Client: The target is a probable nicotinate-nucleotide adenylyltransferase from an unclassified Prevotella.

Target sequence: MKRTGIFGGSFNPIHNGHITLARQLKERAGLDEVWLMVSPQNPMKQSQDLLNDEARMEMAREAVKDVPGIIASDYEMHLPRPSYTWNTLEALKRDFPDREFVLMIGGDNWDLFNKWYRADDIRKNYEIVVYTRTPVDEGFIDISSTDIRQRIREGRGIRRLVPKAVAELIMKNGYYA

Starting minibinder: MDLEFLFENKDFYYHAVFELIENKMDIEAFIEFLYDETGKTFSYEEVKKLVKEYYEDFKEFLQ

Consultant: Every structure and binding effect described here is computed by a prediction model, not measured in a laboratory.

Client: What does Glu8Arg do in the binder's first helix?

Consultant: Computed binding goes down. Glu8 grazes target Arg149, and with arginine the binder cannot be placed reliably. Repulsion between the positive charges is a possible cause.

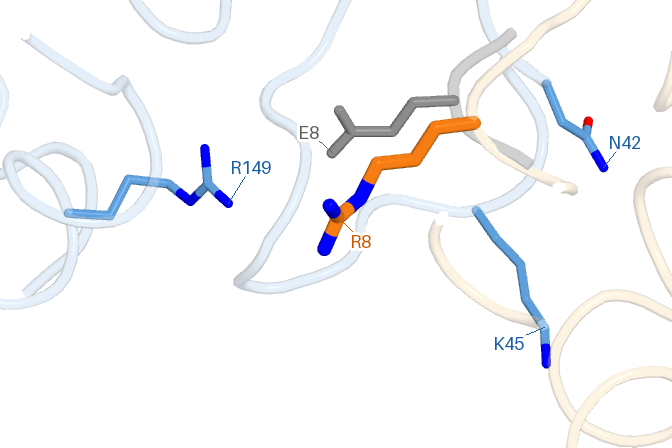
Glu8Arg, with the old side chain gray, the new one orange, and target Asn42, Lys45 and Arg149 blue. Here and below, any dashes link polar atoms that lie close in one sampled model; only those that persist from model to model count as bonds in the text.

Client: And Asn9Gln, in the following loop?

Consultant: Predicted binding is about unchanged, so the parent sequence stays. The longer amide still rests against target Asn109 and Trp116 but loses the hydrogen bond to Asn109, apparently at little cost.

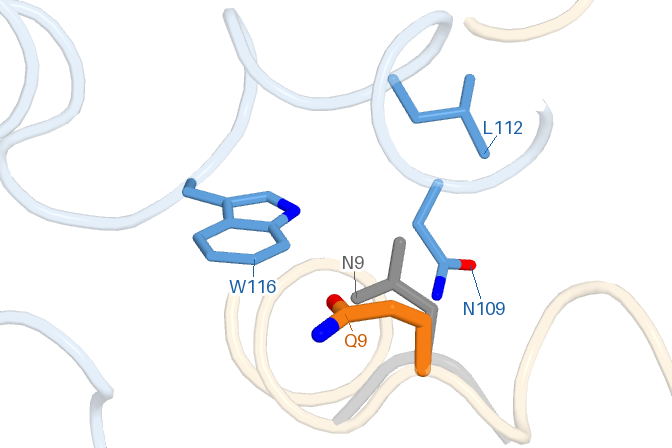
Asn9Gln beside target Asn109, Leu112 and Trp116.

Client: What about Glu8Lys+Phe12Leu?

Consultant: The pair is expected to hurt, and no dependable complex emerges. Phe12, in helix 2, lies against target Leu112 and Lys115. Leucine may cover them less well, but the charge reversal could equally be responsible.

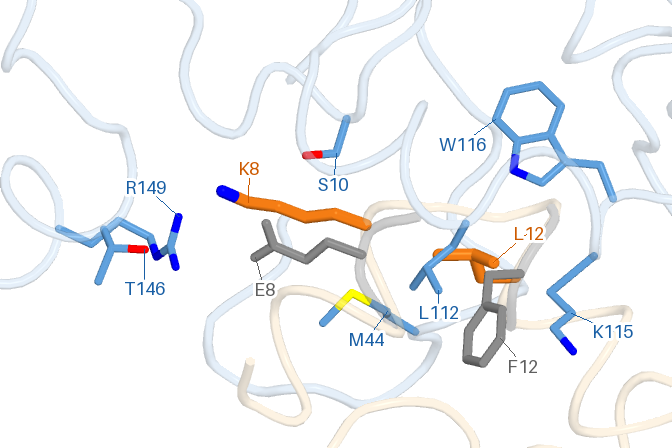
Glu8Lys+Phe12Leu with target Leu112, Lys115 and Arg149.

Client: How does Tyr13Phe fare in helix 2?

Consultant: This design is predicted to bind more tightly and becomes the parent sequence. Tyr13 touches target Pro43, whereas phenylalanine has no consistent partner. The binder shifts, bringing its Phe5 against target Leu112 and letting its Glu8 hydrogen-bond to target Ser10 and Asn109. Removing the hydroxyl may permit better seating, despite some lost packing on target Lys115 and Trp116.

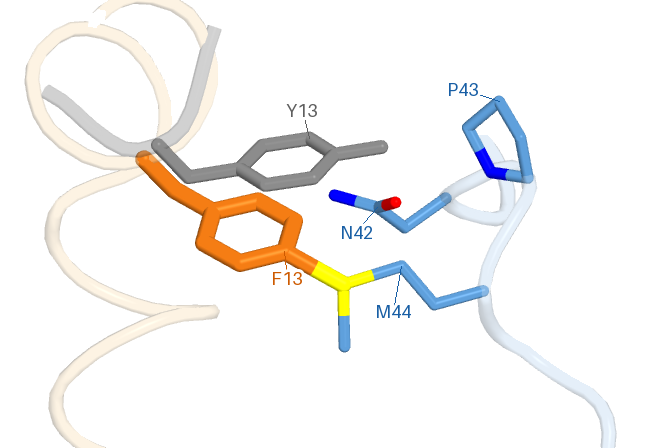
Tyr13Phe near target Asn42, Pro43 and Met44.

Client: What happens with Glu4Trp+Leu62His?

Consultant: Computed binding drops sharply, with no trustworthy placement. Glu4, in helix 1, forms a salt bridge with target Arg149, while Leu62, in the tail, only brushes target Tyr84. Losing the bridge is a plausible cause, though neither substitution is isolated.

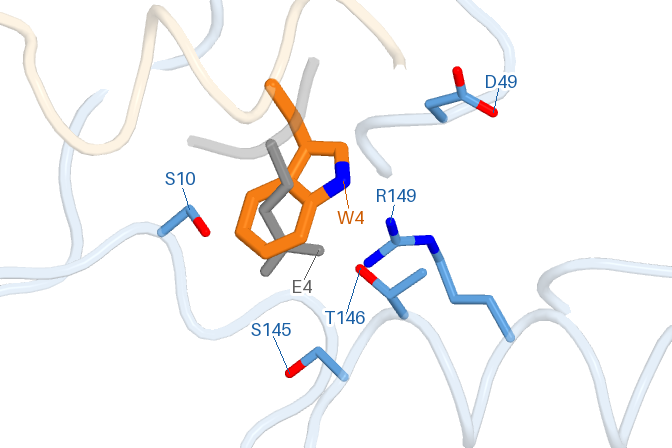
Glu4Trp with target Asp49, Thr146 and Arg149.

Client: And Phe5Glu+Gln63Phe?

Consultant: Together they are expected to help, and both enter the parent sequence. Position 5, in helix 1, gives up packing on target Asp108 and Leu112, and neither it nor the terminal Phe63 finds a steady partner. The binder moves, its Asn9 trading a hydrogen bond to target Asn109 for one to Trp116, and its Glu37 settling against target Lys115. The benefit may be indirect.

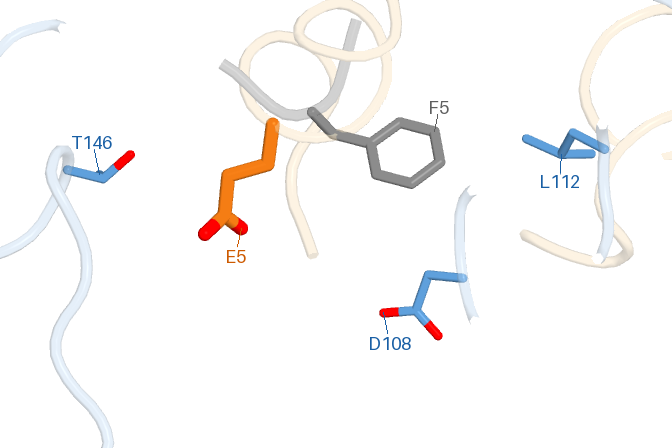
Phe5Glu near target Asp108, Leu112 and Thr146.

Client: What does Glu8Tyr do?

Consultant: The design is predicted to bind more weakly. Glu8 has no stable contact in this parent sequence, and tyrosine merely skims target Ser10. Binder Phe61 leaves target Asn42, but these contacts explain little.

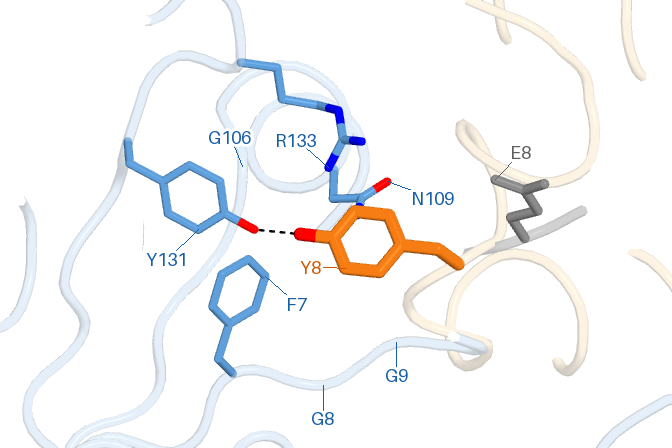
Glu8Tyr among target Gly8, Gly9, Asn109 and Arg133.

Client: How about Phe13Leu?

Consultant: Computed binding goes up, so leucine is carried forward. Phe13 now rests on target Pro43, while the smaller leucine just reaches target Asn42. Binder Tyr14 also loses its hydrogen bond to target Ser83, so the contacts do not account for the gain.

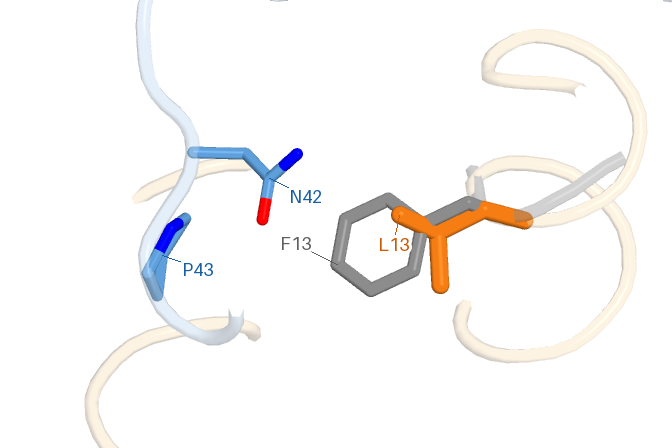
Phe13Leu beside target Asn42 and Pro43.

Client: What comes of His15Tyr+Phe18His+Leu62Lys?

Consultant: Much weaker binding is predicted. In helix 2, His15 hydrogen-bonds to the backbone of target Lys115, and tyrosine keeps only the packing. Position 18 has no lasting target contact either way, and Lys62 loses leucine's contact with target Pro82. The binder shifts, with Phe12 and Glu37 no longer packing against target Lys115, so several losses may add up.

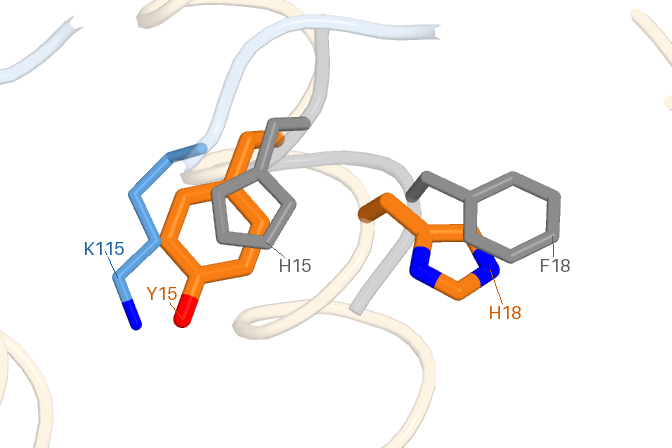
His15Tyr+Phe18His with target Lys115.

Client: And Leu62Lys alone?

Consultant: It is expected to hurt. The tail residue again lets go of target Pro82, whose nonpolar ring probably suits leucine better. Despite new contacts elsewhere, binder Phe7, Phe58 and Phe61 also lose their hold on the target loop from Asn42 to Met44.

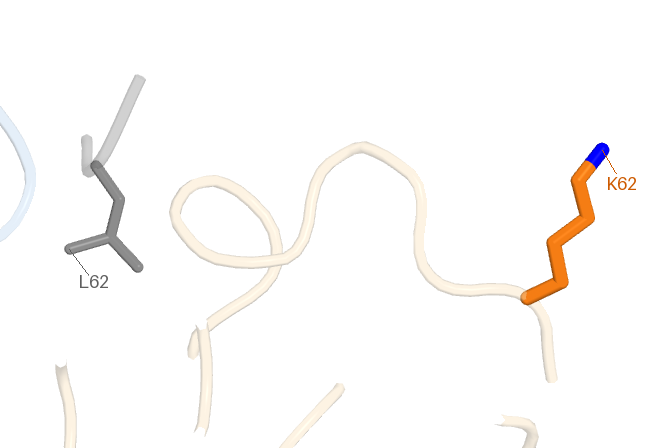
Leu62Lys, with the old binder laid onto the new pose and no target residue close enough to draw.

Client: What about His15Tyr+Glu37Asp?

Consultant: Computed binding falls steeply. Both original residues hold target Lys115. Tyrosine again loses the backbone hydrogen bond, and shortening Glu37, in helix 3, replaces packing and a salt bridge with glancing contacts as the binder shifts. This suggests that the grip on that lysine matters.

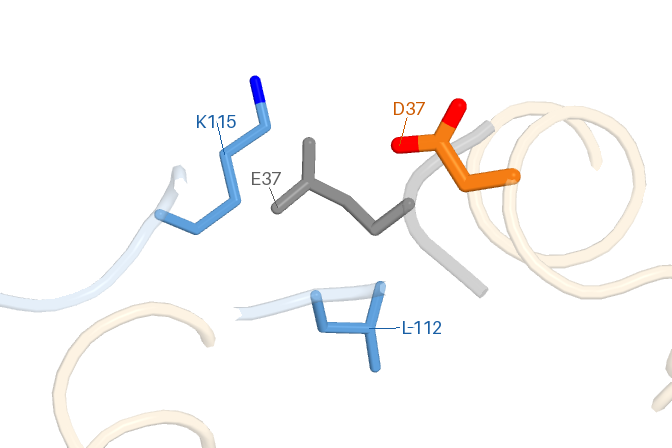
Glu37Asp near target Leu112 and Lys115, with the old binder laid onto the new pose.

Client: How does Glu37Leu+Asp57Ala+Leu62Lys do?

Consultant: It is predicted to bind far more weakly, and its position on the target is uncertain. Leucine cannot replace Glu37's salt bridge to target Lys115. However, Asp57 in helix 4 and Leu62 normally touch target Pro43 and Pro82, respectively, so the blame may be shared.

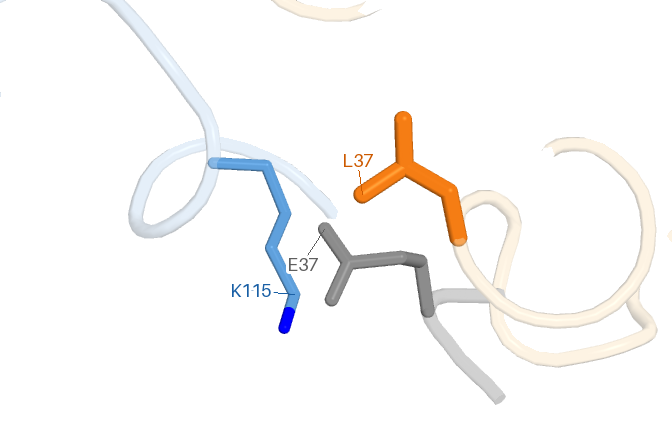
Glu37Leu beside target Lys115.

Client: What does Phe18His do by itself?

Consultant: Computed binding goes down. Neither side chain steadily meets the target, yet binder Phe12 comes off target Lys115 and binder Glu8 loses a hydrogen bond to target Ser10. Phenylalanine may support the binder's own fold better than the more polar histidine.

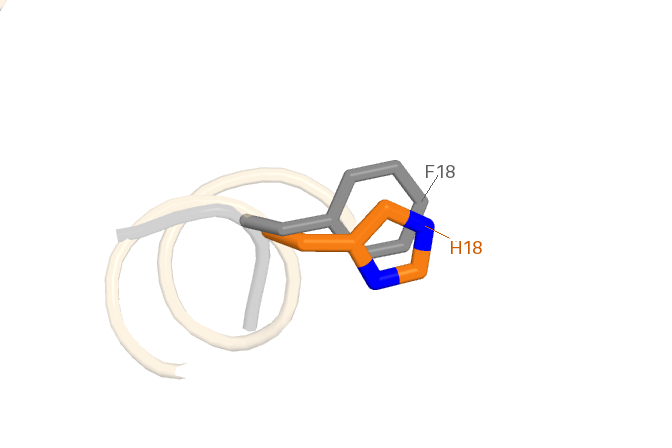
Phe18His, with no target residue close enough to draw.

Client: And Glu5Ser+Lys10Asn+Asp11Met?

Consultant: These are expected to hurt badly, leaving no reliable complex. Glu5 has no firm partner here, but the other two tie down the start of helix 2. Lys10 forms a salt bridge with target Glu76 and hydrogen bonds to target Ser83 and Thr85, while Asp11 bonds to that threonine's backbone and side chain. Disrupting this network is the likeliest cause.

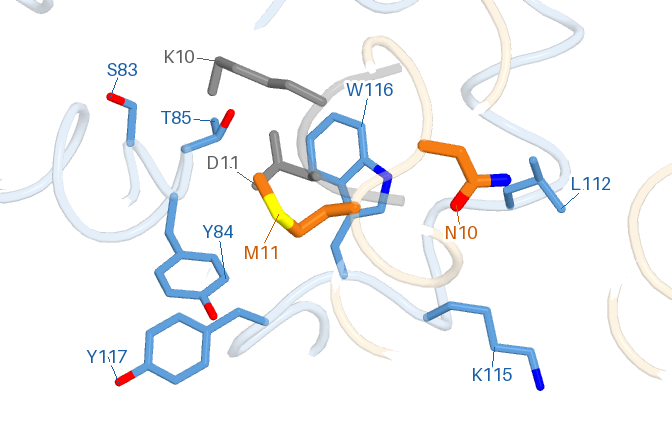
Lys10Asn+Asp11Met laid onto the earlier design's pose, near target Ser83, Thr85 and Trp116.

Client: What about Thr41Met+Asp57Ala+Leu62Lys?

Consultant: Tighter binding is predicted, making this the parent sequence. Thr41, in a loop, has no regular partner, whereas the longer methionine reaches target Asp108 and Leu112. Position 57 moves from target Pro43 to Gln46, and position 62 releases target Pro82. The binder resettles with added helix 1 contacts. Since Leu62Lys alone is unfavorable, one or both of the others probably supply the gain.

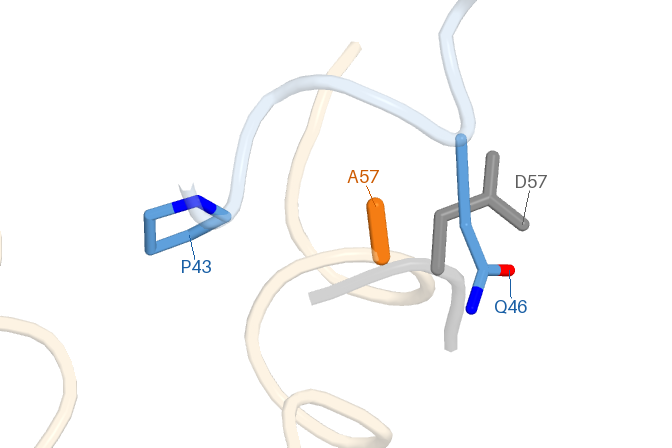
Asp57Ala near target Pro43 and Gln46, with the old binder laid onto the new pose.

Client: How does Glu37Asp fare alone?

Consultant: Computed binding goes down a long way. Aspartate keeps the salt bridge to target Lys115 but loses the packing, and binder Glu8, Leu13 and Tyr14 lose contacts too. Charge alone seems insufficient without glutamate's extra reach.

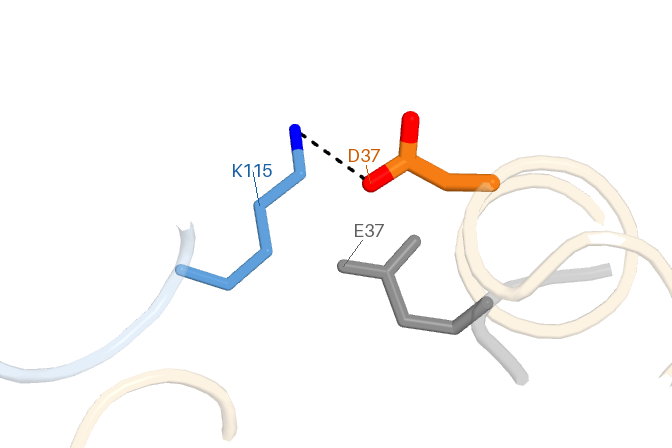
Glu37Asp beside target Lys115.

Client: And His15Tyr+Glu56Gln?

Consultant: This design is predicted to bind more weakly. Here histidine and tyrosine both simply lean on target Lys115, and position 56, in helix 4, has no steady contact either way. Binder Tyr14 and Val17 leave target Pro43, perhaps because the larger ring nudges helix 2, though Glu56Gln may contribute.

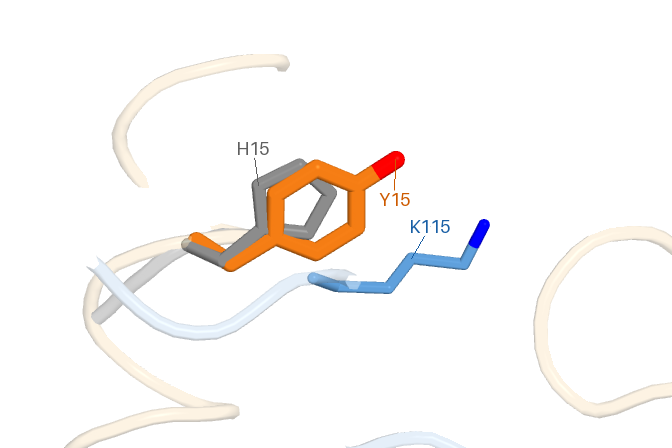
His15Tyr beside target Lys115.

Client: What does Glu5Ile do?

Consultant: It is expected to hurt greatly. In this parent sequence, Glu5 forms a salt bridge with target Arg133 and touches target Ser144. Isoleucine instead lies against target Asp108 and Asn109, which binder Leu6 vacates, and binder Glu4 loses its bridge to target Arg149. Nonpolar packing seems a poor exchange for those charge pairs.

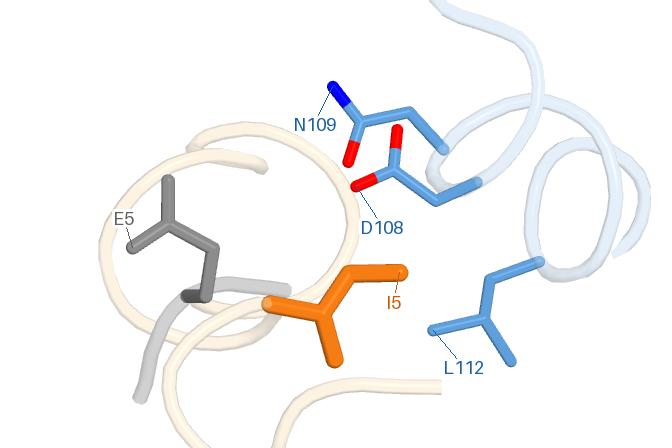
Glu5Ile near target Asp108, Asn109 and Leu112, with the old binder laid onto the new pose.

Client: Which design comes out best overall?

Consultant: The one carrying Phe5Glu+Tyr13Leu+Thr41Met+Asp57Ala+Leu62Lys+Gln63Phe. It is predicted to bind far more tightly than the starting binder, with a confidently modelled interface.

Its sequence: MDLEELFENKDFLYHAVFELIENKMDIEAFIEFLYDETGKMFSYEEVKKLVKEYYEAFKEFKF

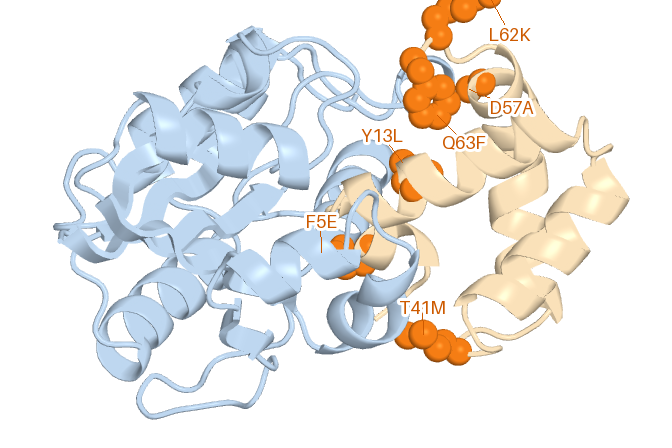
The whole final complex, with the target pale blue, the binder pale orange and side chains that differ from the start as orange spheres.

Client: What does this target want from a binder?

Consultant: The predictions favor a polar anchor, with binder Lys10 and Asp11 engaging target Glu76, Ser83 and Thr85. They also favor glutamates at positions 4 and 5, facing target Arg149 and Arg133, and binder Phe12, His15 and Glu37 around target Lys115. The preference for glutamate at 5 and 37 has the support of single substitutions, while the rest is inferred from contacts and combined changes.

Nonpolar side chains complete the modelled interface. Leucine is preferred to an aromatic ring at position 13, joining binder Phe7, Tyr14, Tyr54, Phe58 and Phe61 around target Pro43 and Met44. Binder Leu6 and Met41 cover target Leu112, and binder Phe63 meets target Pro82.

The predictions argue against arginine or tyrosine at position 8, isoleucine at 5, aspartate at 37 and probably tyrosine at 15. They also favor keeping Phe18 over histidine, even though it makes no steady contact with the target.